The binder covers the edge of a β-sheet and the loops beside it on an SHSP (small heat shock protein) domain-containing protein from the Pentapetalae group of flowering plants. This surface is a largely hydrophobic groove between strands, with charged residues at one end. All structures and binding outcomes here come from computation, not measurement.

Target sequence: MDVVESERNYVLTVEVPGVSSKDIRVEVSDQKLTVMGMRRAWKVSAFSNESIMSYHKREITQGPYQITWPLPTNVNKDRVSAEFVEGFLQIIVPKL

Starting binder: GPPTAEELEAELEALWERFRRFLDRVRARLEREGRPDVETYPVIQIFPSGRPYGRVEYVEGLTEAERRELERLRAEDDRLYEAYEAAQ

Co-folded model of the target and the binder:
Amino acid sequence: MDVVESERNYVLTVEVPGVSSKDIRVEVSDQKLTVMGMRRAWKVSAFSNESIMSYHKREITQGPYQITWPLPTNVNKDRVSAEFVEGFLQIIVPKL
Amino acid sequence: GPPTAEELEAELEALWERFRRFLDRVRARLEREGRPDVETYPVIQIFPSGRPYGRVEYVEGLTEAERRELERLRAEDDRLYEAYEAAQ
Repeated sequence: MDVVESERNYVLTVEVPGVSSKDIRVEVSDQKLTVMGMRRAWKVSAFSNESIMSYHKREITQGPYQITWPLPTNVNKDRVSAEFVEGFLQIIVPKL
Repeated sequence: GPPTAEELEAELEALWERFRRFLDRVRARLEREGRPDVETYPVIQIFPSGRPYGRVEYVEGLTEAERRELERLRAEDDRLYEAYEAAQ
């Protein structure tokens, strides 16, 4: 996750490969911003009628995903917005 | 014809802005009265289109009129979201 501060906003960019938009949730409290999601496996059988015989390498992370960012005190948390495009979640946190 | 999923996404997004404007009015009243700010817990979800959909889970410190308006906004949100799910 990258966090960039500008004059009027904090902008968070989160890589969320293998996470469907429907599985993404951003929760904001007075103290923190939390990004939650579910990383799902690509189904190899989606491209053929073949079953998996064995895994030669299995290194891609799957399952629940959570990133937390400590929220600055000078933000308008009710105006936080987000957009998900091509495996990236961009979150805009306006300053007061 | 019945609304499309895309049309319902736009309506839900517009409702989210109406809710934020409602909060602005509540905060303006609380400031005039010298009372503590409301506590909110914004939650943002993402439509399949990639567009954001937000709501606020906890709001206290409302007058009776404000509470009824919040209830109406939440009821409209529930109806639109149900319609959206049915349109998928």

The binder's first strand pairs with the target backbone at V26 and V28, laying I44 and I46 along the groove. Its second strand bonds through G50 to target F84, and its first helix faces target D78 and R79.

Due to I44->K and V56->L, the predicted interaction is severely undermined, and no reliable pose remains. Binder I44 rests against target V80 and S81 in the starting design, whereas V56 only grazes target D78. Burying a lysine charge in the groove is the likelier problem, although the two mutations are not separated.

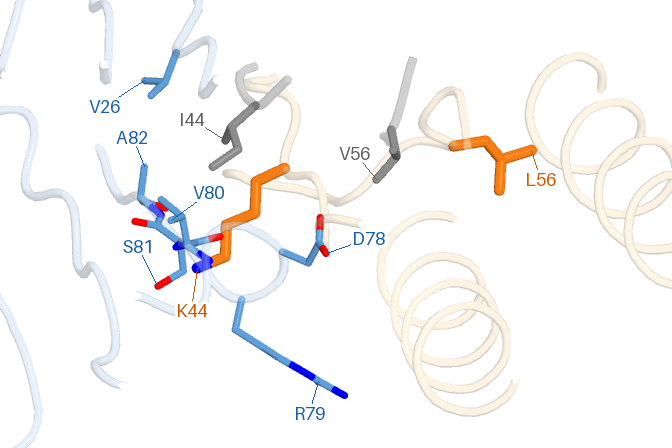
Binder I44->K and V56->L, laid over the earlier pose near target V26, D78 and V80, with old side chains gray, new ones orange and target residues blue. Only one of the repeated predictions is pictured each time, with dashes for its possible hydrogen bonds; the text goes by what most predictions agree on, which may be fewer bonds.

For L23->A with P42->L, predicted binding moves in neither direction, so the starting design stays. The smaller alanine in the helix still touches target D78. Leucine on the first strand keeps proline's backbone bond and packing with target V28, but gives up contact with K77 and D78.

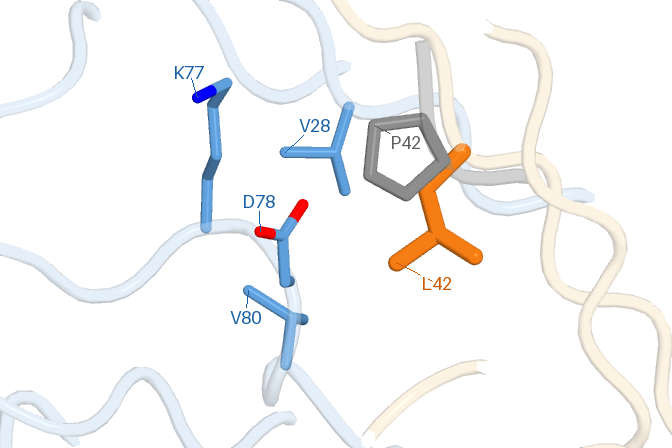
Binder P42->L beside target V28, K77 and D78.

According to the prediction, the variant with P42->L alone binds far better than the starting design, and it becomes the best design so far. The backbone bond to target V28 persists, and binder R20 gains a hydrogen bond to the target D78 backbone, while several other polar contacts disappear. Leucine has the backbone NH that proline lacks and may make a more regular strand. Comparison with the previous design suggests that L23->A cancels this benefit.

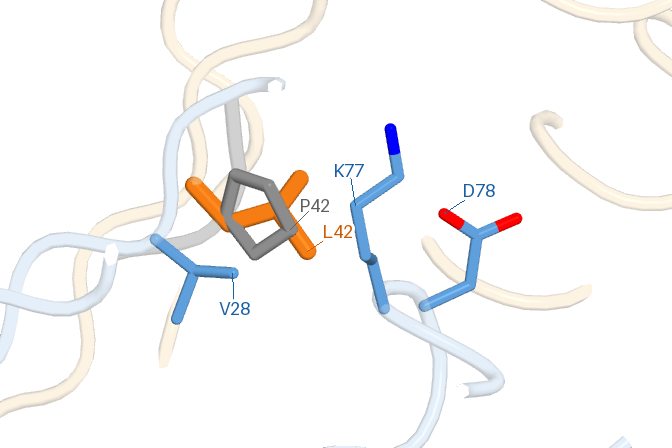
Binder P42->L with target V28, K77 and D78.

Introducing E39->I and I46->M is expected to lower binding sharply. Isoleucine in the binder loop packs against target D30, which glutamate hardly reaches. Methionine retains contact with target S21, I24 and A82 and adds E83, F84 and L89. The extra contacts do not explain the drop, though a flexible methionine may fit the groove less snugly than isoleucine.

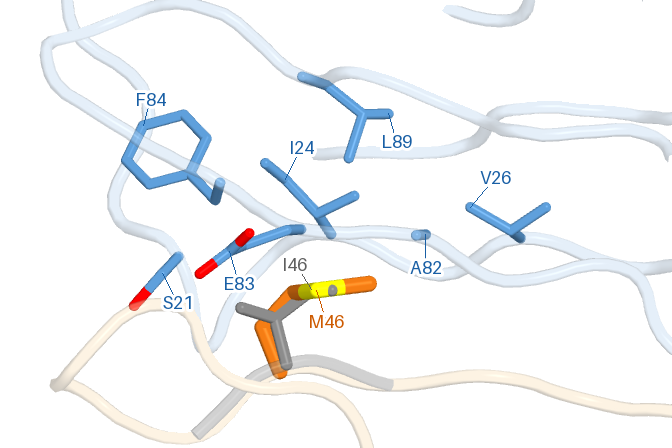
Binder I46->M among target I24, A82, F84 and L89.

With I44->L and F47->G, the modelled interaction is much weakened. Leucine touches target V26 and S81 as well as V80, and glycine keeps the backbone bond to target S21, but binder V43 loses its packing on target R25. Both new residues favor strands less than the old ones, so the pairing edge may loosen.

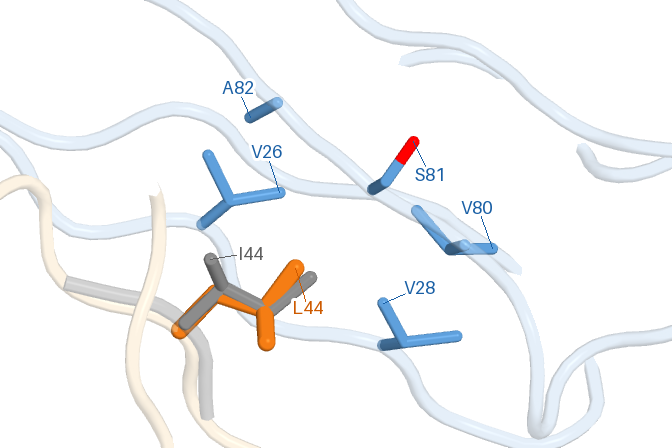
Binder I44->L between target V26, V80 and S81.

For L23->N with Y41->N, the predicted direction is steeply downward. Binder N23 trades packing on target D78 for a hydrogen bond, and N41 only brushes target S29, where tyrosine packs. Two small polar groups probably make up poorly for the lost hydrophobic surface.

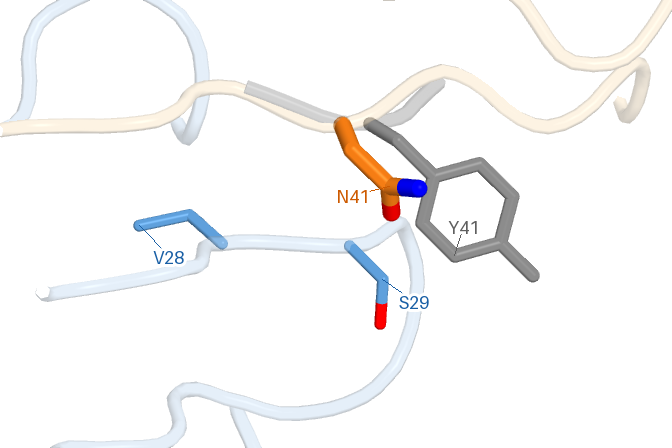
Binder Y41->N beside target V28 and S29.

The I46->P variant is predicted to bind far worse than the best design so far. Proline touches target A82, E83, F84 and L89 but leaves S21 and I24. The backbone bonds from binder F47 to target S21 and from binder G50 to target F84 both vanish, suggesting that the ring distorts the strand and the turn after it.

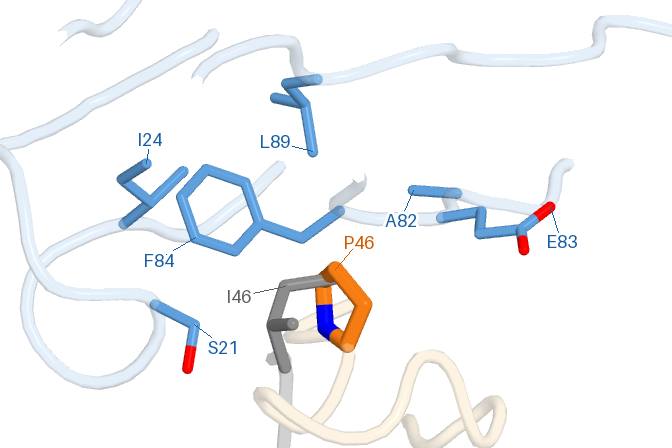
Binder I46->P near target S21, I24, A82 and F84.

Introducing R20->S and I46->A greatly lowers predicted binding and leaves no dependable pose. Serine is probably too short to replace arginine's bonds to the target backbone at D78 and V80, and alanine would leave space beside target I24 and A82. Either loss could be responsible.

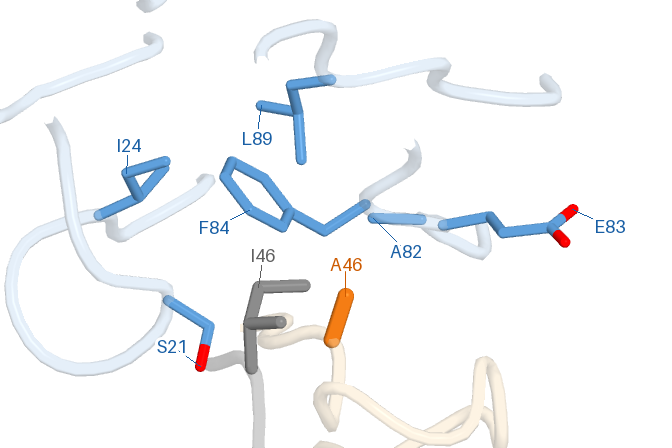
Binder I46->A near target I24, A82 and F84.

Due to T40->S and V43->M, the computed interaction suffers heavily. Serine still hydrogen-bonds with target D30 and methionine still lies against target R25, so the local contacts say little. Both mutations remove β-branched side chains, which may matter for holding the binder's first strand extended.

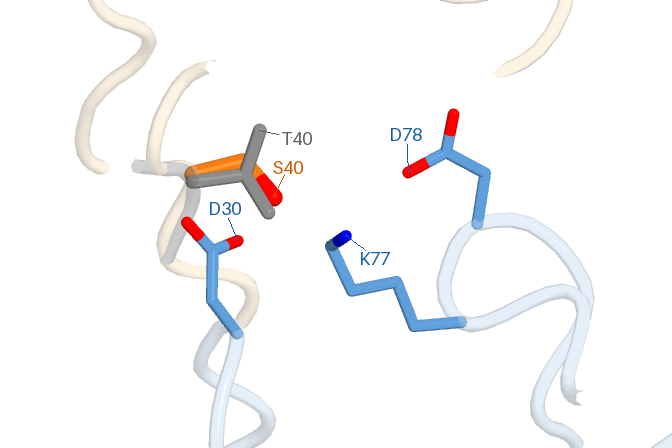
Binder T40->S near target D30, K77 and D78.

For R20->K, the prediction points neither up nor down, and arginine stays. Lysine packs along target R79 but loses the bonds to the target backbone at D78 and V80. Those bonds appear dispensable here, at least when a long side chain remains.

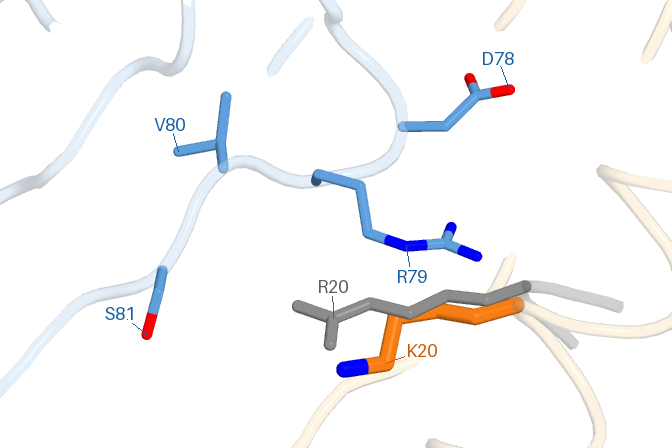
Binder R20->K beside target D78, R79 and V80.

By the prediction, I44->V binds far worse than the best design so far. Valine preserves the backbone bond to target V26 but no longer reaches V80. It is just one carbon smaller and also favors strands, so the result points to a need for close filling of this part of the groove.

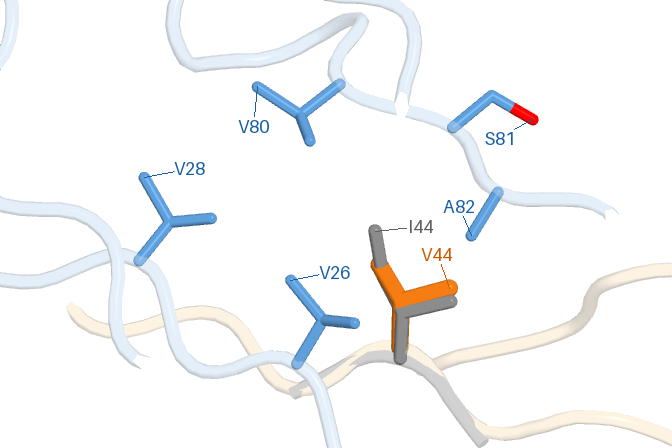
Binder I44->V between target V26 and V80.

Introducing R20->Q and T40->K leaves predicted binding about level, and neither is kept. Glutamine maintains the bond to the target D78 backbone and the packing on R79, without arginine's like charge. Lysine keeps a hydrogen bond with target D30 and adds a salt bridge to D78, while binder R27 stops packing on D78. These changes may offset one another.

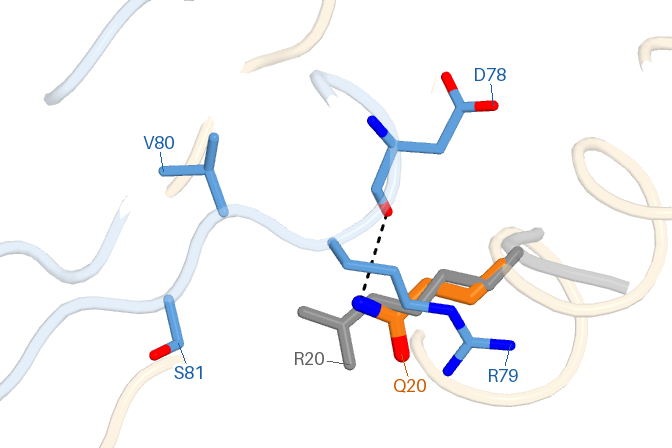
Binder R20->Q beside target D78 and R79.

With L30->R and Y41->L, the predicted interaction is reinforced, and both carry forward into a new best design so far. Binder position 30, in the helix, makes no lasting target contact before or after. Leucine 41 packs against target E27, where tyrosine leans on S29, and binder W16 and I44 gain contact with target S81. A subtle reseating of the binder could explain the gain, but neither mutation can take sole credit.

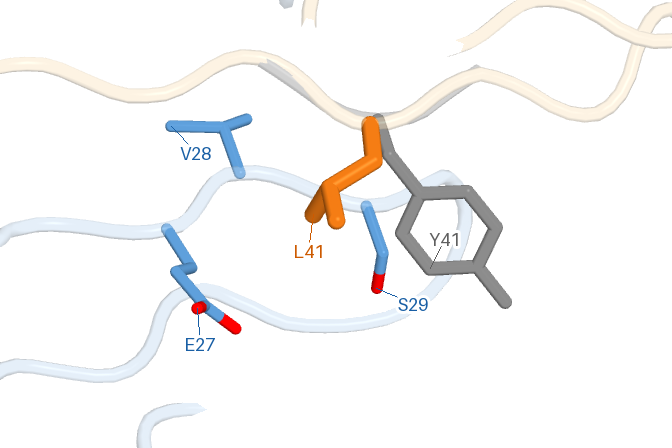
Binder Y41->L beside target E27, V28 and S29.

For L23->K with P52->D, predicted binding goes downward. Lysine adds a salt bridge to target D78, and aspartate on the second strand bonds to the target A82 backbone. However, binder W16 and I44 both lose target S81. The new polar contacts may not repay that loss and the cost of shielding charges from water.

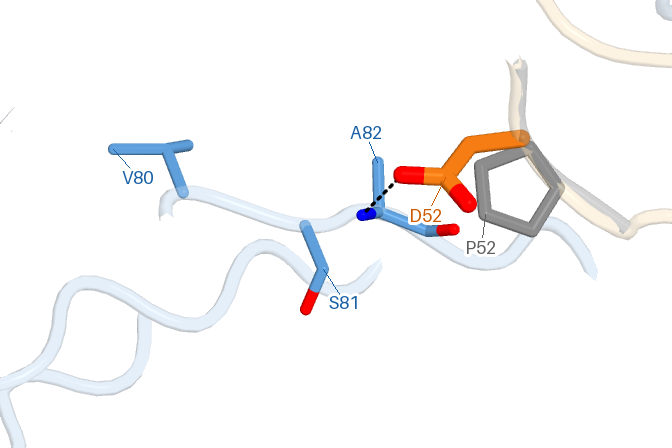
Binder P52->D near target V80, S81 and A82.

The I44->W variant is modelled to bind far worse than the best design so far, with no convincing pose. Isoleucine fits against target V80 and S81 while its backbone pairs with V26. Tryptophan's large ring probably cannot fit without pushing the strands apart.

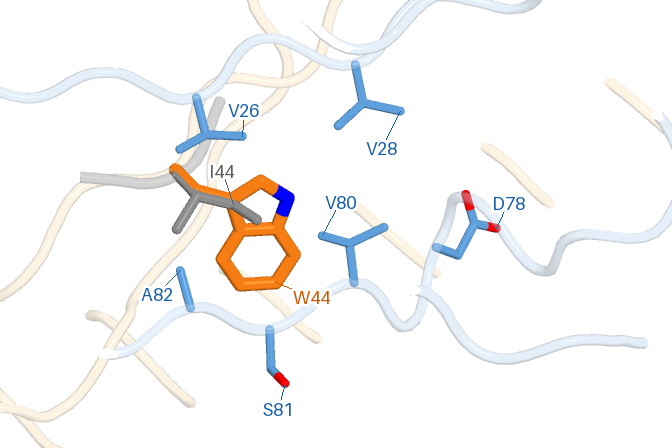
Binder I44->W among target V26, V80 and S81.

Introducing E17->Q and E57->R is expected to reduce binding substantially. Binder position 17 loses its marginal contact with target R79. Arginine on the second strand forms a salt bridge with target E27, while binder W16 loses target S81. Removing two negative charges near target R79 and R25 may be unfavorable, but the contacts give no firm explanation.

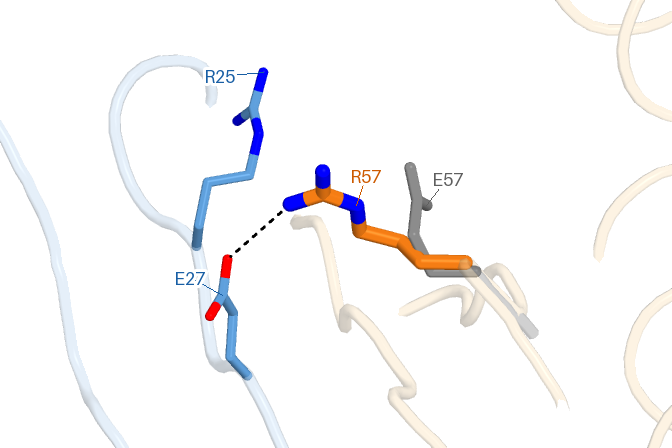
Binder E57->R near target R25 and E27.

Due to L23->F and E39->D, the predicted interaction is badly undermined, and the pose becomes uncertain. Phenylalanine may crowd target D78, against which leucine sits, while aspartate keeps a negative charge near target D30. Their separate effects are unknown.

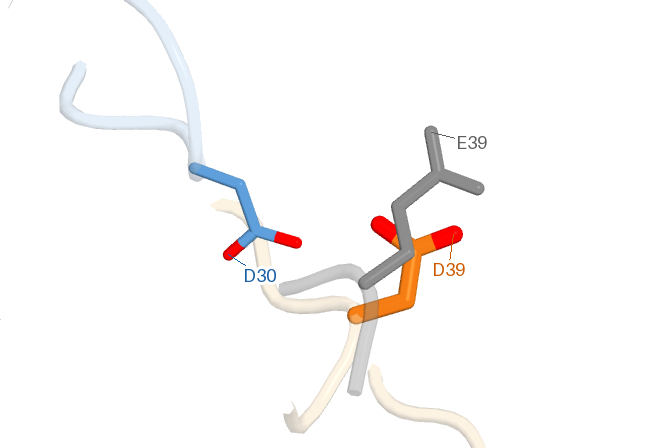
Binder E39->D near target D30.

For R27->Y, computed binding heads sharply downward. Tyrosine on the binder helix packs against target D78 and hydrogen-bonds to K77 and D78, but arginine's salt bridge to D78 is gone. Binder W16 and I44 also lose target S81. Neutral hydrogen bonds seem a poor substitute for the charge pair.

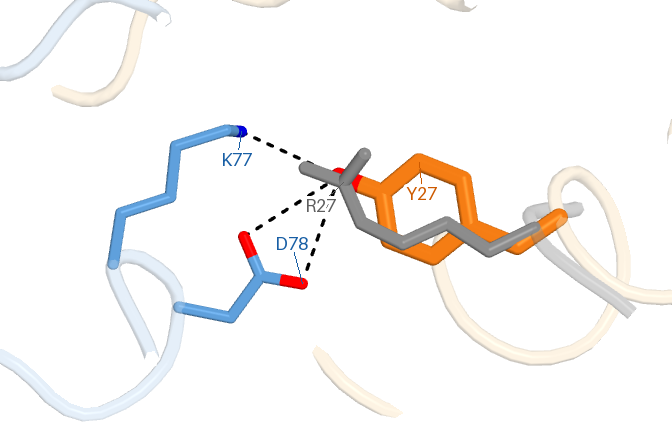
Binder R27->Y beside target K77 and D78.

According to the prediction, R20->S with R55->E binds far worse than the best design so far and yields no trustworthy pose. Glutamate would replace a like-charge encounter with target R25, which looks favorable, but serine would give up arginine's reach to target D78 and R79. Both designs containing S20 lose their pose, which casts suspicion on it without isolating it.

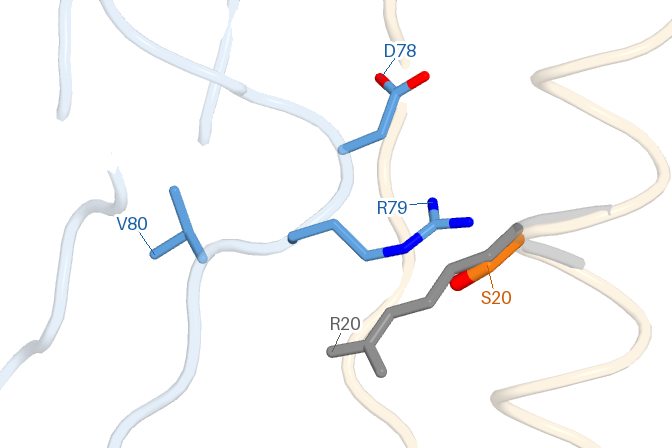
Binder R20->S, laid over the earlier pose near target D78, R79 and V80.

The best design overall carries L30->R, Y41->L and P42->L. It is predicted to bind far better than the starting design, with a confidently modelled interface.

Final binder: GPPTAEELEAELEALWERFRRFLDRVRARREREGRPDVETLLVIQIFPSGRPYGRVEYVEGLTEAERRELERLRAEDDRLYEAYEAAQ

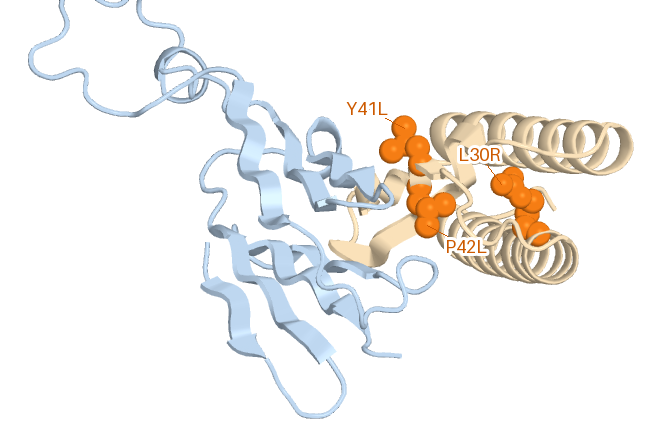
The final complex, with the target pale blue, the binder pale orange and side chains that differ from the start as orange spheres.

The predictions favor a binder that continues the target's sheet, with backbone bonds from binder positions 42, 44, 47 and 50 to target V28, V26, S21 and F84. Leucine is preferred to proline at binder position 42. Position 44 wants isoleucine against target V80 and S81, since both smaller valine and larger tryptophan fare much worse. Position 46 also does best with isoleucine, lying among target I24, A82, F84 and L89, and proline should be avoided there. Binder L41 and R30 are supported as a pair.

On the helix, the predictions favor arginine at binder position 27 to pair with target D78, and leucine at 23 to pack against it. Position 20 accepts long polar side chains along target R79, while serine is suspect. Extra hydrogen bonds or salt bridges do not by themselves improve predicted binding, so they should not come at the expense of strand geometry or a close hydrophobic fit.